Editing a nanobody against an Actinomycetes NAD(P)H-binding protein

The target, an NAD(P)H-binding protein from an Actinomycetes bacterium: MSDSFNEGVRMSRIVVFGGSGYAGQHIVAEAVKRGHEVTSVTRSEPATPVVGAQHVTGSIYDAELLAQLSLDADVFLSSVPSHSGGQQLPSALPHLVEICIKHGIRFGVIGGAGSLLVEEGGLELRVAFADVLPAESMPEINTHAELLQDLRDTPSEFDWFFLSPALAFGAHVPGEHLHVYRIGGDVMLKDAEGNSAISGTDFADAVLDELEHHTHRRARFSVAY

The starting nanobody (VHH): QLQLVESGGGLVQAGGSLRLSCTASGSTFAMGWFRQGPGKEREFVASILTVGGLTYYADSVKGRFTISRDNAKNTLYLQMNSLKSEDTAVYYCAASLYMGGYGEYDHWGKGTRVTVSS

The site combined hydrophobic target residues, including L125, F129, L133, I141 and L167, with a helical stretch carrying E136, S137 and E140 and a loop carrying H172, V173 and P174. Numbering is sequential along each chain, with no antibody scheme, and edited positions always belong to the nanobody. All structures were predicted, and every binding outcome was computed from them rather than measured.

Step 1 was L to T at position 97, where leucine lay against target P134 and E136 and made a backbone hydrogen bond to S137. The modelled interaction got weaker, so the start remained the running best. Threonine kept the bond but lost the packing, probably because it is shorter, and nanobody Y98 lost contact with target S137.

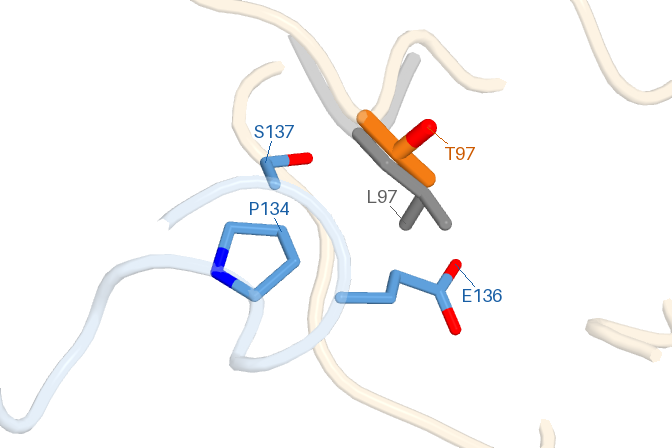
L to T at position 97 beside target P134, E136 and S137, with the old side chain gray, the new one orange and target residues blue. Here and below, any dashes link polar atoms that lie close in one sampled model; some don't hold up in repeat predictions, and the text doesn't count them.

Step 2 changed F to R at position 29, whose ring touched target L133, L167 and H172. The variant scored far below the running best and was dropped. It could not be placed reliably on the target, so there were no contacts to read, though a charge plausibly suited this largely nonpolar patch badly.

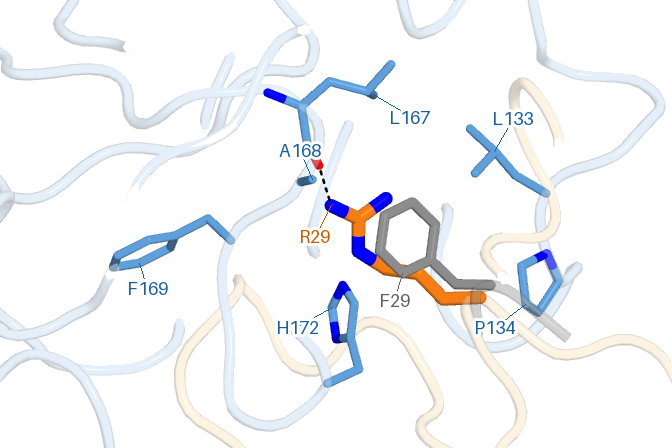
F to R at position 29, with target L133, L167 and H172.

Step 3 tried G to S at position 103, where glycine shared a backbone hydrogen bond with target A171. Predicted binding was about the same, and glycine stayed. Serine only grazed target Y22 and A171, suggesting that the bond was dispensable.

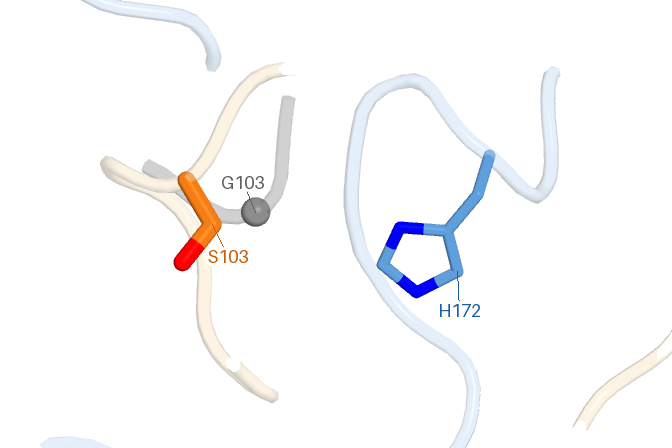
G to S at position 103, with target H172.

Step 4 was G to K at position 100, which had only brushed target P165, F169 and G170. This gave a poorer predicted binder and was discarded. Lysine reached target I110, G111 and H144, hydrogen bonding to H144 and the I110 backbone, while nanobody Y102 lost its hold on H144. That displacement, or the cost of burying a charge, may have outweighed the new contacts.

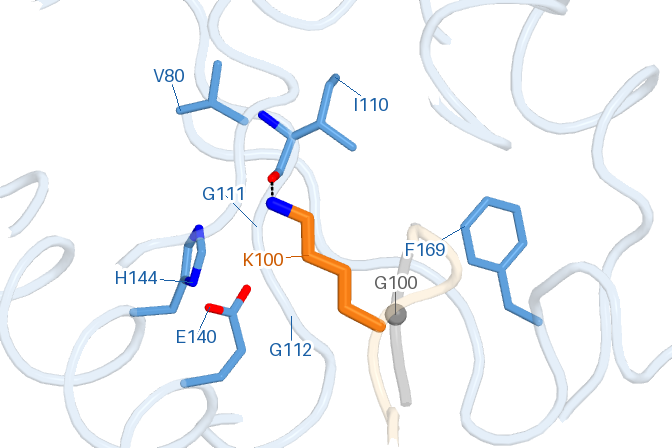
G to K at position 100, with target I110, G111 and H144.

Step 5 paired T to I at position 28 with L to W at position 97. Threonine had skimmed target V132 and P134, while leucine met P134, E136 and S137. The pair scored below the running best and was not kept. Both new residues had the same partners as before, so the contacts did not explain the drop, and neither edit could be singled out.

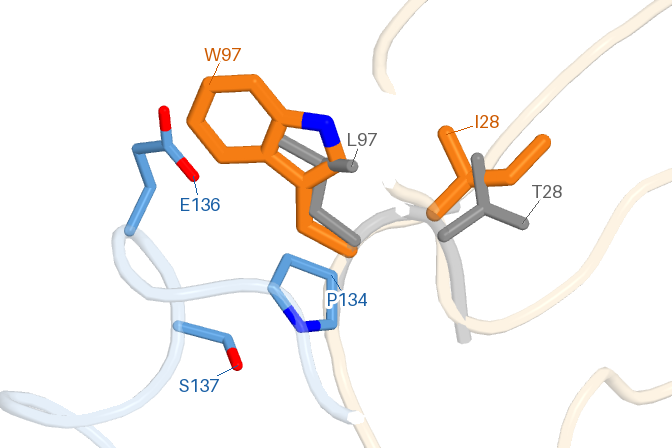
L to W at position 97 and T to I at position 28, with target P134, E136 and S137.

Step 6 changed L to N at position 49, where leucine rested on target A168 and H172. The modelled interaction got stronger, making this the running best. Asparagine hydrogen bonded to target H172, although nanobody Y102 lost contact with target V80. The histidine ring can donate or accept a hydrogen bond, so an amide probably suited it better than a hydrocarbon did.

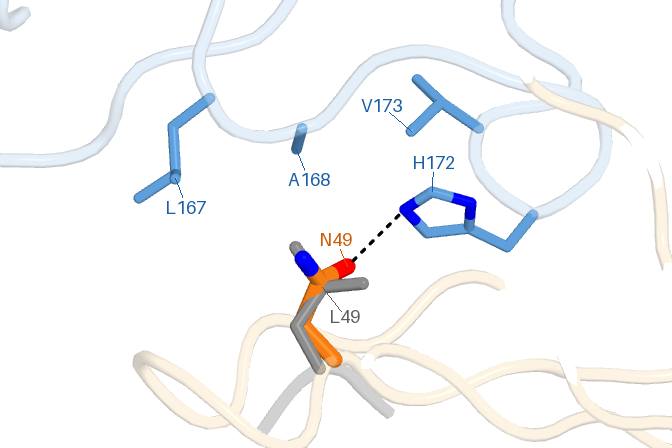
L to N at position 49, with target A168 and H172.

Step 7 repeated L to T at position 97, now alongside nanobody N49, with leucine still touching target P134, E136 and S137. It scored about level with the running best and was not adopted. Threonine again kept only the backbone bond. Some packing disappeared elsewhere, but nanobody G101 gained a backbone bond to target A23 and nanobody Y102 regained target V80. Those gains may have offset a loss that counted in step 1.

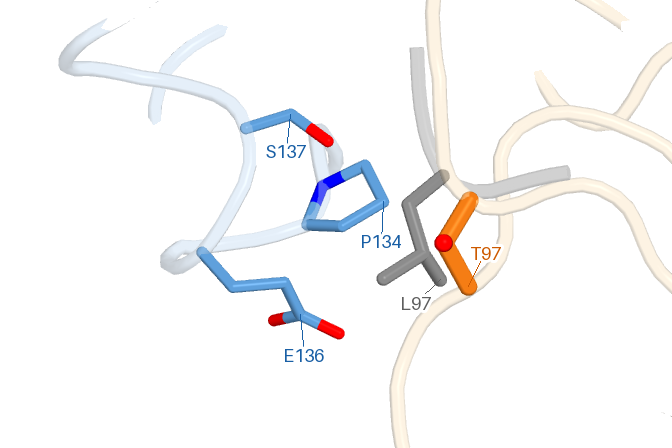
L to T at position 97, with target P134, E136 and S137.

Step 8 tried G to L at position 103, whose backbone still bonded to target A171. The modelled interaction hardly changed, and the running best stood. Leucine merely brushed target Y22, while nanobody G101, Y102 and E104 gained hydrogen bonds to target A23, Y22 and Q25, respectively. The loop seemed able to trade one set of bonds for another.

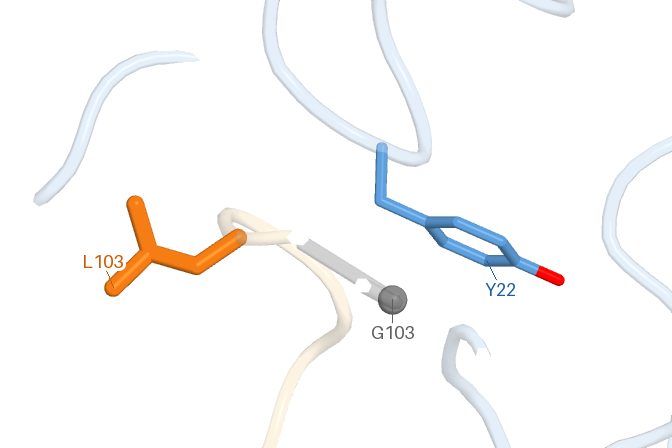
G to L at position 103 near target Y22, with the old binder overlaid on the new pose.

Step 9 was L to I at position 54, which sat against target N195. The result was a better predicted binder and became the running best. Isoleucine touched the same residue, while nanobody F29 lost contact with target L167 and nanobody L97 lost its packing on target P134 and E136. The different branching may have fitted better, but the contacts did not account for the gain.

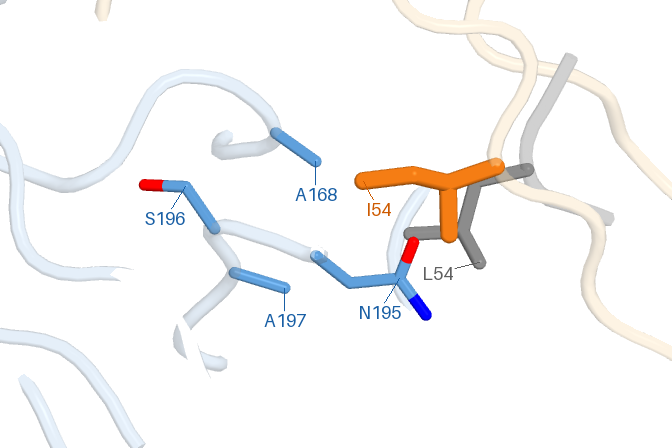
L to I at position 54, with target N195, S196 and A197.

Step 10 changed Y to R at position 102, where tyrosine covered target V80, P81 and E140. Predicted binding held about steady, and tyrosine was retained. Arginine packed against target E140 alone. Nanobody F29 and L97 recovered the contacts just lost, while nanobody N49 let go of target A168 and H172, so gains and losses may have cancelled.

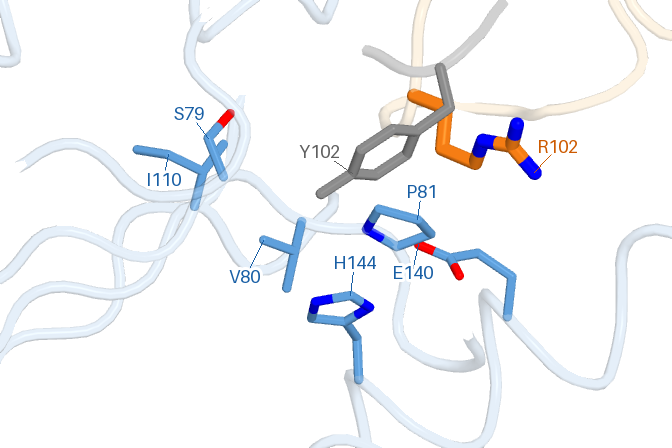
Y to R at position 102, with target V80, P81 and E140.

Step 11 combined G to T at position 100 with G to R at position 103. The first glycine lightly touched target F169, and the second G170 and A171. The modelled interaction got much weaker, and both edits were dropped. Threonine pressed on target E140, while arginine grazed Y22, P81 and A171. Since position 103 had tolerated side chains and position 100 had not, a need for glycine's small size or flexibility at 100 seemed plausible, though this pair could not establish it.

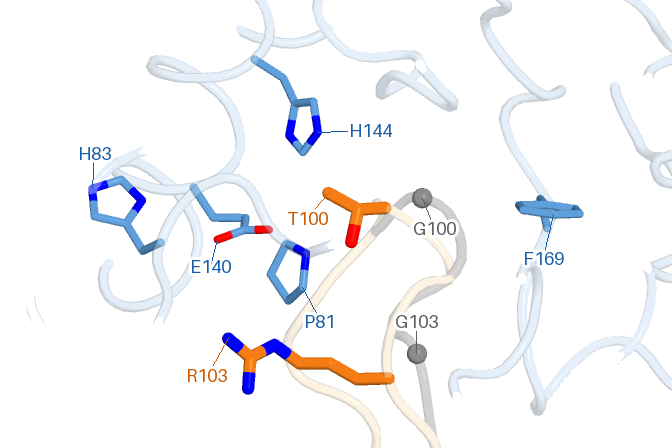
G to T at position 100 and G to R at position 103, with target P81, E140 and F169.

Step 12 paired Y to L at position 56 with Y to H at position 105. The first tyrosine lay on target V173 and P174, and the second on A171 and H172. This variant scored below the running best and was set aside. The nanobody shifted, leaving leucine scarcely touching target P174 and histidine without a consistent partner. Despite new contacts elsewhere, nanobody N49 lost target A168 and H172. Removing both tyrosines probably loosened the hold on this target loop.

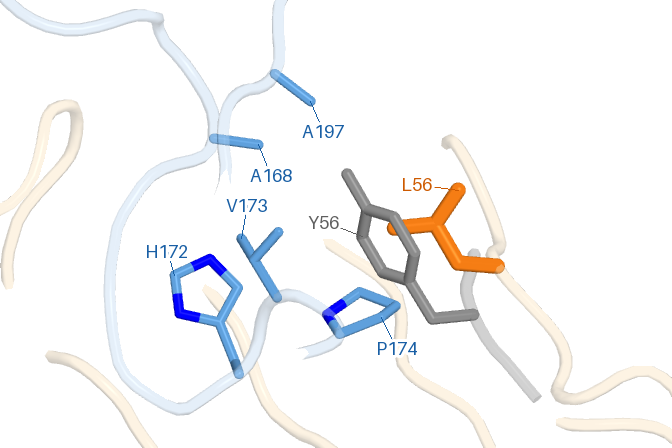
Y to L at position 56, with target H172, V173 and P174.

Step 13 combined A to V at position 30 with S to I at position 96. Alanine touched target H172, and serine had no lasting contact with the target. The pair scored above the running best and replaced it. Both new side chains packed against target H172, although nanobody S47 lost its contacts there and nanobody F29 lost target L133. Nanobody M99 gained target L125 and L167, and nanobody G101 formed a backbone bond to target F169. A snugger fit around the histidine was a likely reason, but neither edit was tested alone.

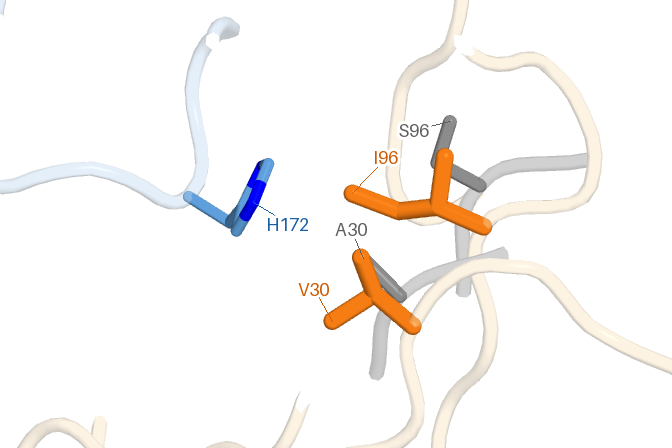
A to V at position 30 and S to I at position 96, with target H172.

Step 14 tried Y to F at position 102, then in contact with target P81 and E140. There was little difference in predicted binding, so tyrosine stayed. Phenylalanine kept those partners and added target V80 and H144. Together with the arginine result, this suggested that the hydroxyl was unnecessary and that several large side chains would serve.

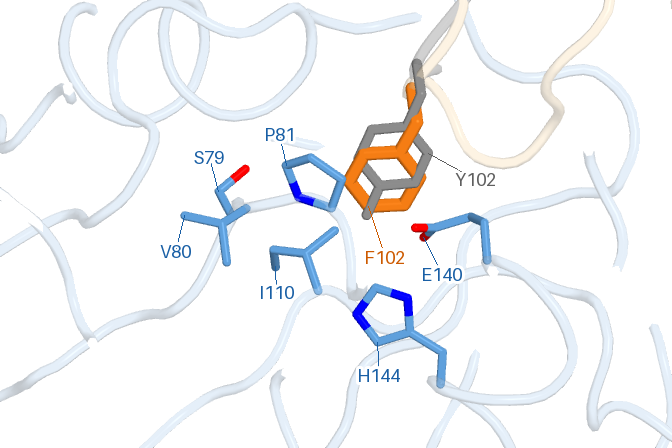
Y to F at position 102, with target V80, P81, E140 and H144.

Step 15 made the edit Y to L at position 56 alone, replacing the ring that lay on target V173 and P174. It produced a far poorer predicted binder and was discarded. Leucine touched target H172 and P174 but missed V173, and nanobody M99 lost target L125 and L167. Aromatic rings often stack well on proline, and this one may have helped seat the whole nanobody.

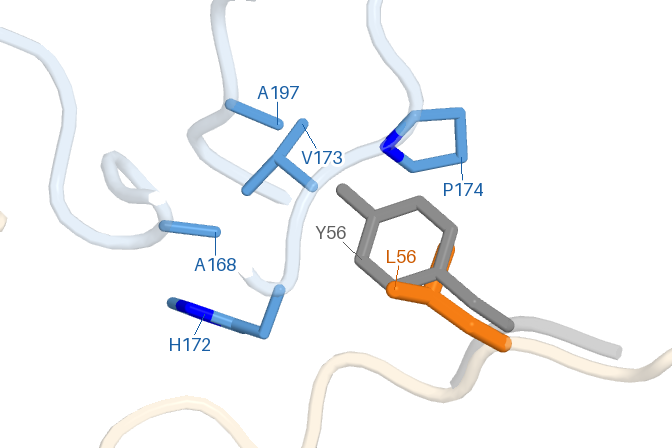
Y to L at position 56, with target H172, V173 and P174.

Step 16 paired G to A at position 52 with M to I at position 99. Glycine skimmed target L167 and N195, while methionine reached among A113, L125, I141 and L167. The modelled interaction got weaker, and neither edit was kept. Alanine packed against target L167, while isoleucine retained only I141 and added a backbone bond to S137. Among shifts elsewhere, nanobody I96 and Y105 lost target H172. Isoleucine's shorter reach was a plausible cause, though its effect could not be separated from alanine's.

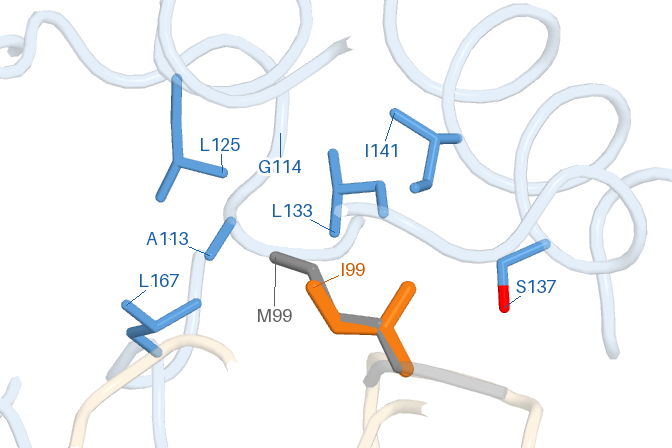
M to I at position 99, with target A113, L125, I141 and L167.

The best design overall came from step 13 and was a far better predicted binder than the start. It carried A to V at position 30, L to N at position 49, L to I at position 54 and S to I at position 96.

Its sequence: QLQLVESGGGLVQAGGSLRLSCTASGSTFVMGWFRQGPGKEREFVASINTVGGITYYADSVKGRFTISRDNAKNTLYLQMNSLKSEDTAVYYCAAILYMGGYGEYDHWGKGTRVTVSS

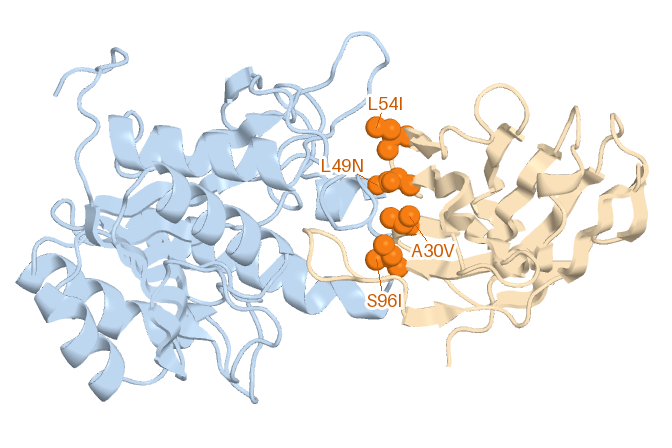
The final complex, with the target pale blue, the nanobody pale orange and side chains that differ from the start as orange spheres.

The predictions favored a binder that surrounded target H172, with a hydrogen-bonding asparagine at position 49 and branched hydrophobic residues at 30 and 96, which were tested only together. They also favored tyrosine at 56 against target V173 and P174, and isoleucine over leucine at 54 beside target N195. Methionine at 99 spanned the hydrophobic patch and tyrosine at 105 flanked target H172, though the case for each rested on paired edits.

Positions 102 and 103 accepted the single edits tried without predicted gain, while the value of leucine at 97 depended on the rest of the design. The predictions favored avoiding arginine at 29 and leucine at 56, and keeping glycine at 100, even where a larger residue offered extra contacts.